# Reshaping a minibinder's interface with an archaeal antitoxin protein

The target is an archaeal antitoxin Xre/MbcA/ParS-like toxin-binding domain-containing protein.

Target sequence: MYIDDLLKQDKFKELDTFLSEEMHKYAGNDLVKQMLKIWESEASARNWFYSKIIALGNKRPYDFCKEGKIKEVSNLLGRIEHGVYS

Starting binder: SNTEKIYAELIFDLFDEYPDLFDEIIRIIEGNEATEETVEKLEKIVDKNVDDPLDRFVMKILVEVLVSN

The two are predicted to dock like this:
């Protein structure tokens, strides 16, 4: 069974909800507002939040927030938002 | 899609982190009927062996999909 075929199963839609709930739990309201300002949708914010990011040492924003390092993620988003003006 | 890439990466990371658990899951699937009882057995094994809530949730979804196929 190919991974692409597995991911098409309706059961994996439950993962969307779970990942959003975990993101809101660990990021907190202020960071979620910041992410939605930049990424403009829940799905796009979620995809970023769970992506391994070179600026975070190939860890996820999720991993940082679970460790209580929310400010470091917020600082990264600030650099992303203002990179054109730097 | 980007969502499918993220989900695929979550799945592959689980296989890398829990290879022995996946071997046990496959053996149980092959040795039992594809029933809710089999799913419940596997989910208890996942609960016992996987502490991280994200890893646990993803693995339970995999169990449910694998038993159904």
């Amino acid at each position: 069974m190919y991974i692409d075929d597995l991911l098409k199963q309706d059961k994996f839609k439950e993962l969307d909800t779970f990942l959003s709930e975990e993101m809101h739990k660990y990021a907190g309201n202020d960071l979620v507002k910041q992410m939605l300002k930049i990424w403009e949708s829940e799905a796009s914010a979620r995809n970023w939040f769970y992506s391994k990011i070179i600026a975070l040492g190939n860890k996820r924003p999720y991993d940082f927030c679970k460790e209580g390092k929310i400010k470091e993620v917020s600082n990264l988003l600030g650099r992303i938002e203002h990179g054109v003006y730097s | 899609s980007n969502t499918e890439k993220i989900y695929a990466e979550l799945i592959f990371d689980l296989f890398d982190e829990y290879p022995d658990l996946f071997d046990e899951i496959i053996r149980i699937i092959e040795g039992n009927e594809a029933t809710e009882e089999t799913v419940e057995k596997l989910e208890k094994i996942v609960d016992k062996n996987v502490d991280d809530p994200l890893d646990r949730f993803v693995m339970k979804i995999l169990v449910e999909v694998l038993v159904s196929n």

All structures and outcomes here come from computation, not from an assay.

## Round 1

I11W, F57Y and N69R score far below the starting design, our first template. In the template, binder Ile11 rests against target Ile3 and Phe12, and binder Phe57 against target Glu14, Leu15 and Phe18. The larger rings may crowd these surfaces, but the variant cannot be placed reliably.

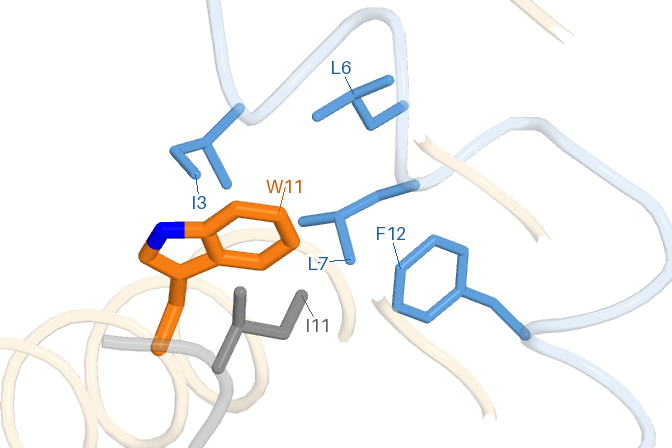
I11W, with the old side chain gray, the new one orange, and target Ile3, Leu6, Leu7 and Phe12 blue. In every panel, a dashed line is a polar contact in that particular model; the discussion ignores those that don't recur across predictions.

## Round 2

T3Y, Y7F, L10W and F57W bring a large predicted loss. The template's Thr3 and Tyr7 hydrogen-bond to target Asn47 and Asp16, respectively. Phenylalanine lacks the tyrosine hydroxyl, and the other changes add bulk; either could explain why no dependable complex emerges.

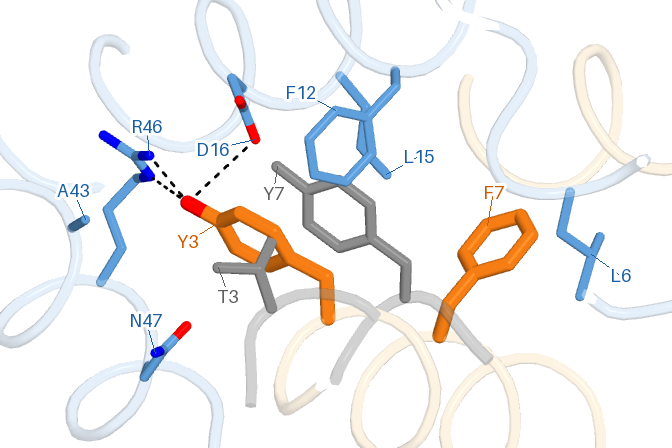
Y7F and T3Y, with target Phe12, Leu15, Asp16 and Asn47.

## Round 3

With A8P, L10H, I11D and E64K, predicted affinity is much lower. The docking is uncertain, but the chemistry suggests causes: proline disrupts helix 1, aspartate puts charge on a hydrophobic patch, and lysine replaces the glutamate paired with target Lys11.

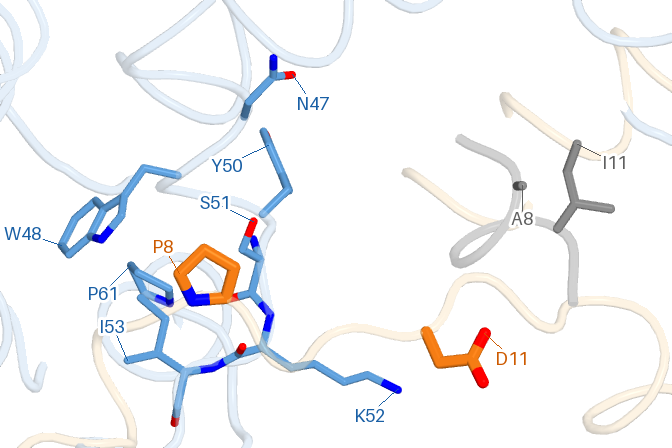
I11D and A8P overlaid on the template's pose, with target Asn47, Tyr50, Ser51 and Lys52.

## Round 4

E4T, E9D, I11A and P53F are predicted to be strongly deleterious together. Binder Glu9 had paired with target Lys52, and binder Ile11 had covered target Ile3 and Phe12. Shorter side chains may not reach, though there is no trustworthy pose to check.

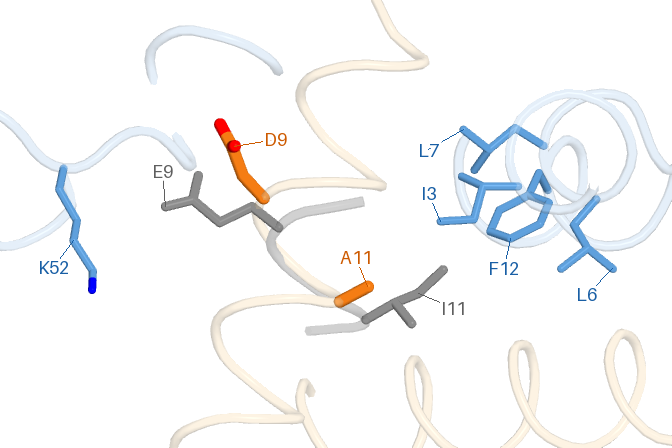
I11A and E9D, with target Ile3, Phe12 and Lys52.

## Round 5

Y7L, F57I, I61W and N69A lower predicted affinity sharply. Leucine cannot reproduce binder Tyr7's hydrogen bonds to target Asp16. Tryptophan may also fit poorly where binder Ile61 sits among target Lys11, Phe12, Glu14 and Leu15. The new contacts are unresolved.

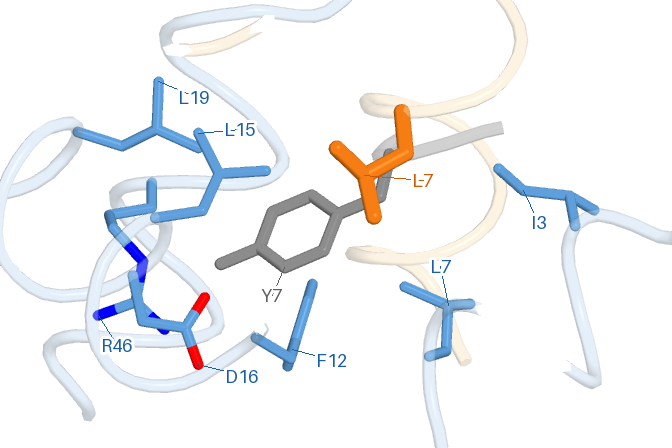
Y7L, with target Leu7, Leu15, Asp16 and Leu19.

## Round 6

A8K, F57V, V58T and V65A give a predicted gain and become the template. Where alanine only grazed the target, binder Lys8 lies along target Ile3 and Leu7 and forms a salt bridge with Asp4. Lysine suits such an edge, offering a hydrocarbon stem and a charged tip.

On binder helix 4, Val57 keeps only target Phe18, Thr58 eases off target Leu15, and the Ala65 backbone hydrogen-bonds to target Gln9. Binder Tyr7 trades the backbone of target Asp16 for that of Phe12, while binder Glu64 loses its salt bridge. Smaller side chains may let the helix settle better, but no single change can take the credit.

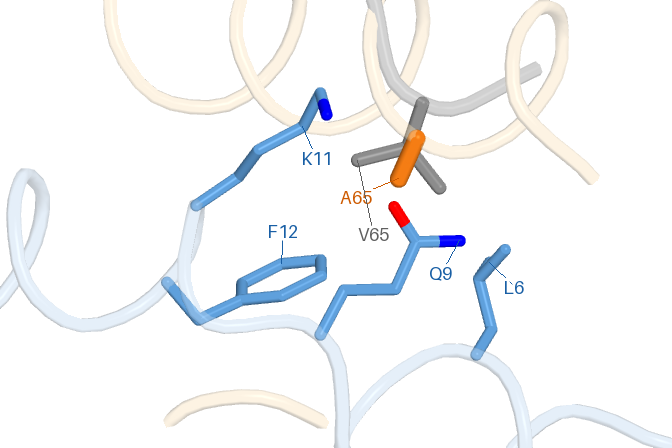
V65A, with target Leu6, Gln9, Lys11 and Phe12.

## Round 7

I11W, L54V and L66K score far below the new template. The binder shifts, and although its Val54 still meets target Phe18 and Tyr62, neither Trp11 nor Lys66 finds a stable partner. Their predecessors covered target Ile3, Phe12 and Leu6, so lost hydrophobic packing is a plausible cause.

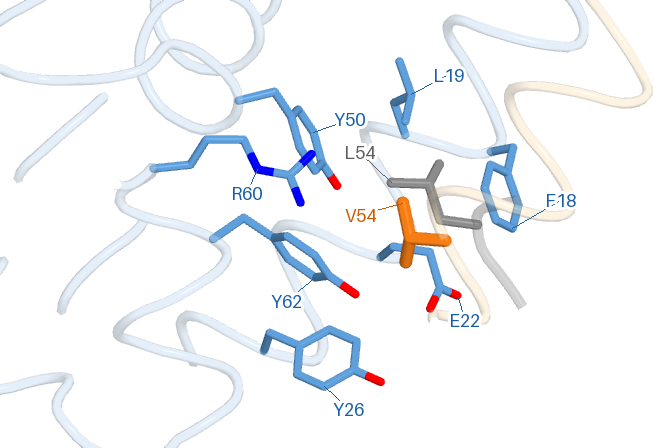
L54V, with target Phe18, Glu22 and Tyr62.

## Round 8

For N2D, K8R and I61L, predicted affinity is lower. Binder Asp2 still touches target Asn47. Binder Arg8 keeps the bridge to target Asp4 but gives up lysine's packing, and binder Leu61 loses target Phe12. These losses seem to outweigh contacts gained elsewhere.

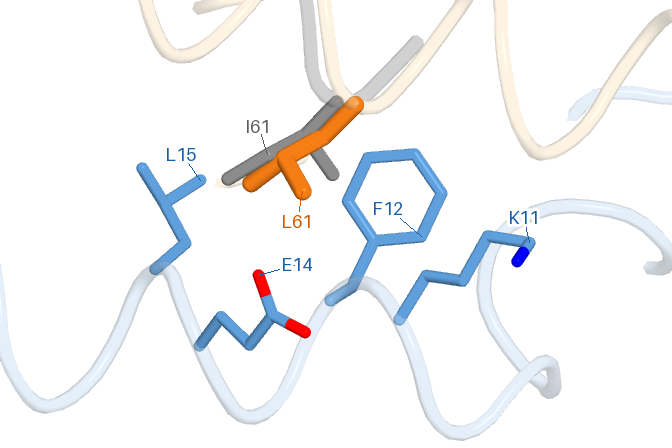
I61L, with target Lys11, Phe12, Glu14 and Leu15.

## Round 9

I6L, Y7R, I61V and N69Q are predicted to be roughly neutral, so the template stays. Binder Arg7 replaces tyrosine's hydrogen bond to target Asp16 with a salt bridge, and binder Val61, β-branched like isoleucine, retains target Phe12. Binder Leu6 exchanges target Asn47 and Ser51 for Leu19 and Arg46. The trades appear to balance.

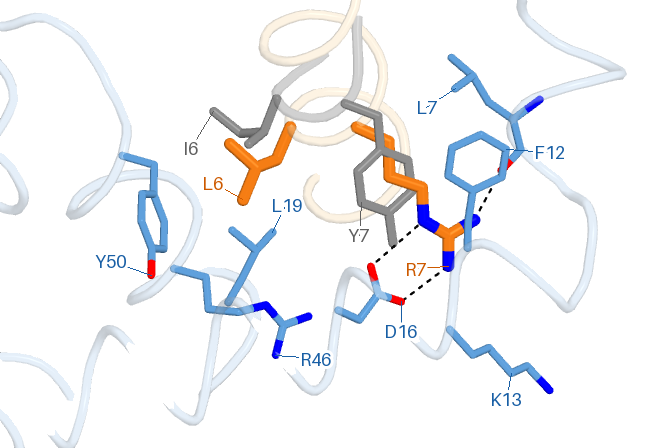
Y7R and I6L, with target Asp16, Leu19, Arg46 and Tyr50.

## Round 10

E4L, D52E and N69Q raise predicted affinity and are carried forward. Binder Leu4 gives target Leu7 a hydrophobic partner where glutamate made little contact. In the binder loop, the longer Glu52 keeps the salt bridge to target Lys66 and adds a hydrogen bond to Tyr62. The binder's last residue moves from target Leu6 to Met1. Together these apparently outweigh looser packing by binder Ile11.

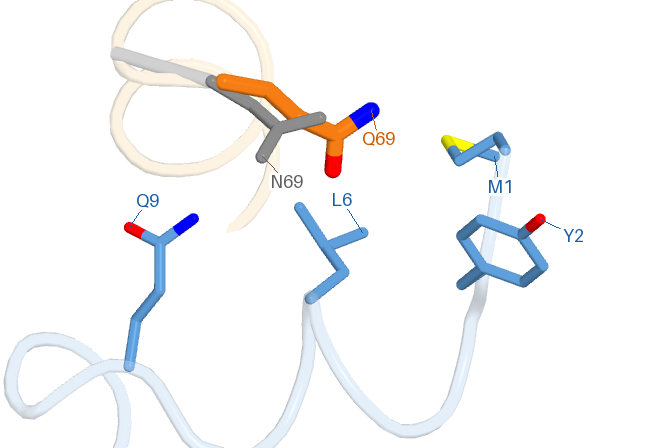
N69Q, with target Met1, Tyr2, Leu6 and Gln9.

## Round 11

E9S, L54K and E64K score about level with the template and are not kept. Binder Ser9 gains hydrogen bonds to target Arg60, and binder Lys64 removes a like-charge pairing with target Glu14. Binder Lys54 still lies against target Tyr62, but leaves Phe18 and brings positive charge near Arg60, perhaps cancelling the benefit.

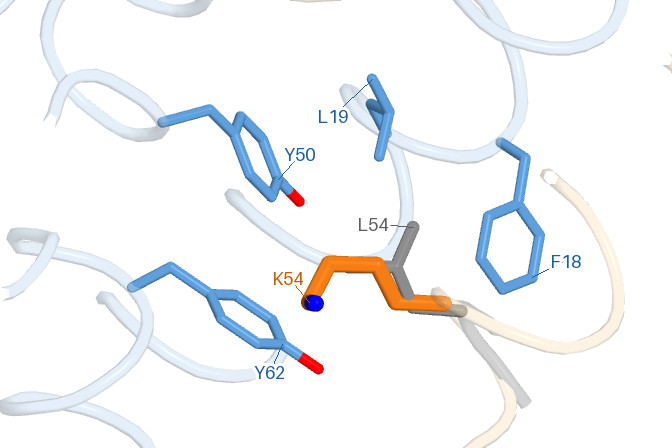
L54K, with target Phe18, Leu19, Tyr50 and Tyr62.

## Round 12

T3N, E9D and P53I produce a large predicted loss. No reliable pose remains. Binder Thr3's hydrogen bond to target Asn47 may matter, but binder Glu9 and Pro53 only skimmed the target, so the contacts hardly explain so steep a drop.

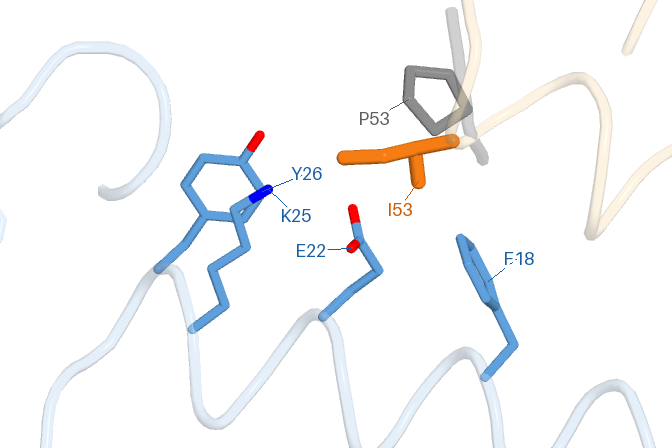
P53I overlaid on the template's pose, with target Phe18, Glu22, Lys25 and Tyr26.

## Round 13

With I11F, L54M, L62V and E64W, predicted affinity is far lower. Binder Phe11 and Met54 actually touch more of the target than before. However, binder Thr58, Ala65 and Leu66 lose contacts with target Leu15, Gln9 and Met1, respectively, suggesting that added bulk unseats helix 4.

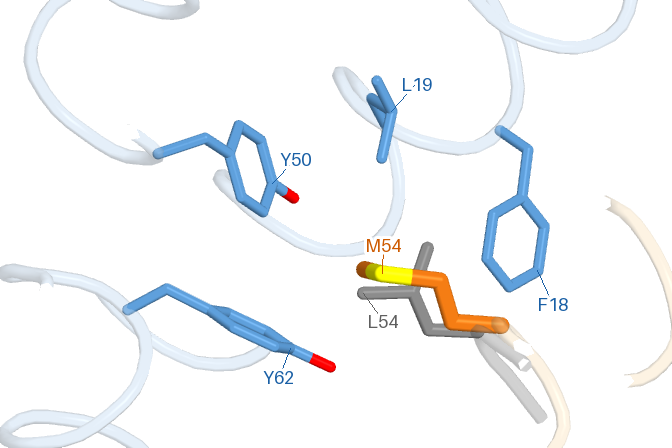
L54M, with target Phe18, Leu19, Tyr50 and Tyr62.

## Round 14

The combination L10F, E52A, L54F and I61R is predicted to be strongly deleterious. Alanine cannot make binder Glu52's bonds to target Tyr62 and Lys66, and arginine would bring positive charge beside target Lys11. Both explanations are tentative, since the binder's placement is unclear.

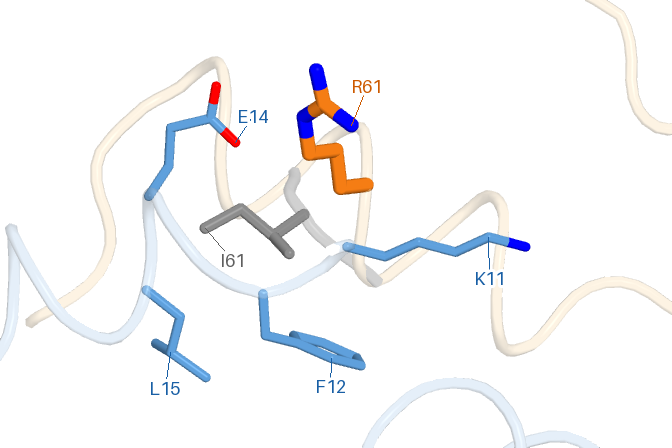
I61R, with target Lys11, Phe12, Glu14 and Leu15.

## Round 15

N2Q, Y7H and L10E score far below the template. The variant has no convincing fit. Histidine may be too short to reproduce binder Tyr7's hydrogen bonds, and glutamate seems a poor substitute for binder Leu10 against the hydrophobic target Leu19.

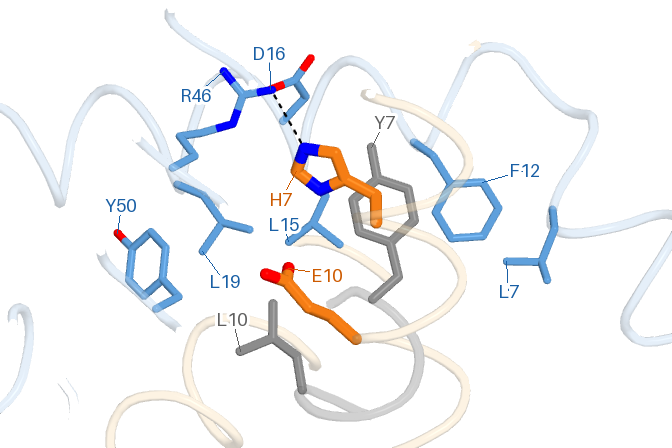
Y7H and L10E, with target Phe12, Asp16 and Leu19.

## Round 16

E52M, I61Y and A65E lead to a heavy predicted loss. The geometry is unresolved, but methionine cannot keep the salt bridge to target Lys66. Glutamate would also put a larger, charged group where binder Ala65 tucks against target Leu6 and Phe12.

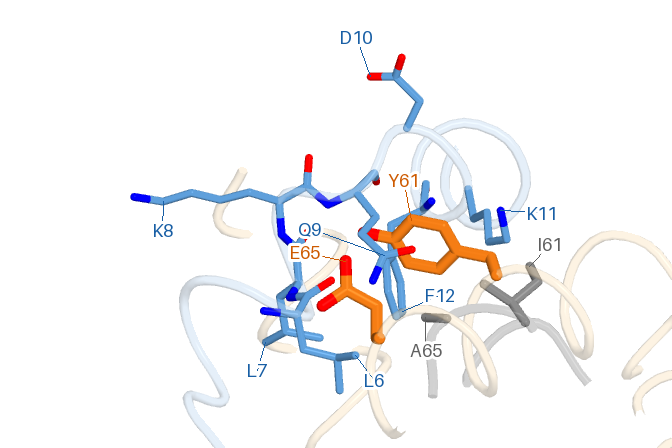
I61Y and A65E overlaid on the template's pose, with target Leu6, Gln9, Lys11 and Phe12.

## Round 17

After I11L, P53G and I61M, predicted affinity is much lower. Binder Ile11 and Pro53 had only glancing contacts, and the variant docks too uncertainly to reveal a cause. Glycine may loosen the start of helix 4, while flexible methionine may fit less snugly than binder Ile61.

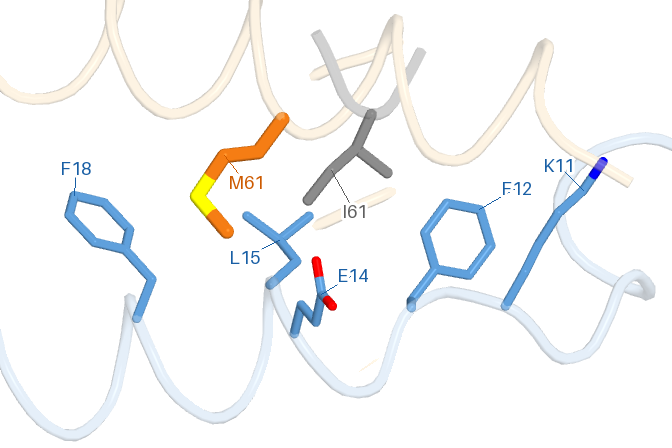
I61M, with target Lys11, Phe12, Leu15 and Phe18.

## Round 18

K8M, E9Q and I61W carry a large predicted loss. Binder Met8 keeps target Leu7 but cannot pair with Asp4. Binder Trp61 gains a hydrogen bond to the target Lys11 backbone, yet binder Thr58 loses target Leu15, and binder Ala65 loses target Gln9 and Phe12. The indole may prop the helix away.

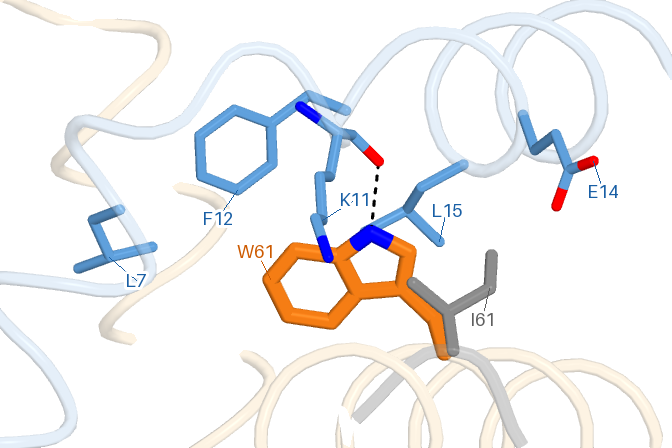
I61W, with target Lys11, Phe12 and Leu15.

## The final design and what the target wants

The best design comes from round 10. It carries E4L, A8K, D52E, F57V, V58T, V65A and N69Q, scores far above the start, and has a confidently predicted interface.

Final binder: SNTLKIYKELIFDLFDEYPDLFDEIIRIIEGNEATEETVEKLEKIVDKNVDEPLDRVTMKILVEALVSQ

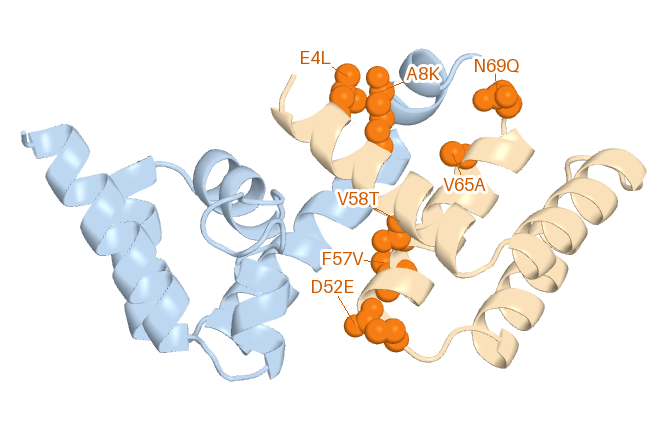
The final complex, with the target pale blue, the binder pale orange and side chains changed from the start as orange spheres.

The predictions favor binder helices 1 and 4 covering the target's hydrophobic face, with polar partners around it. On helix 1, that means Leu4 against target Leu7, Leu10 against target Leu19, and Lys8 both packing and reaching target Asp4. Binder position 7 appears to need a long hydrogen-bond donor, tyrosine or arginine, for target Asp16.

On helix 4, they favor compact side chains: Val57 against target Phe18, Thr58 against target Leu15, a β-branched residue at 61 over target Phe12, and Ala65 with its backbone near target Gln9. Binder Asp13 and Glu52 supply acidic partners for target Lys52 and Lys66.

They disfavor bulky residues at binder position 61, and every variant replacing binder Leu10 or Ile11 scores far lower. Since changes always come in groups, these preferences remain inferences from combinations.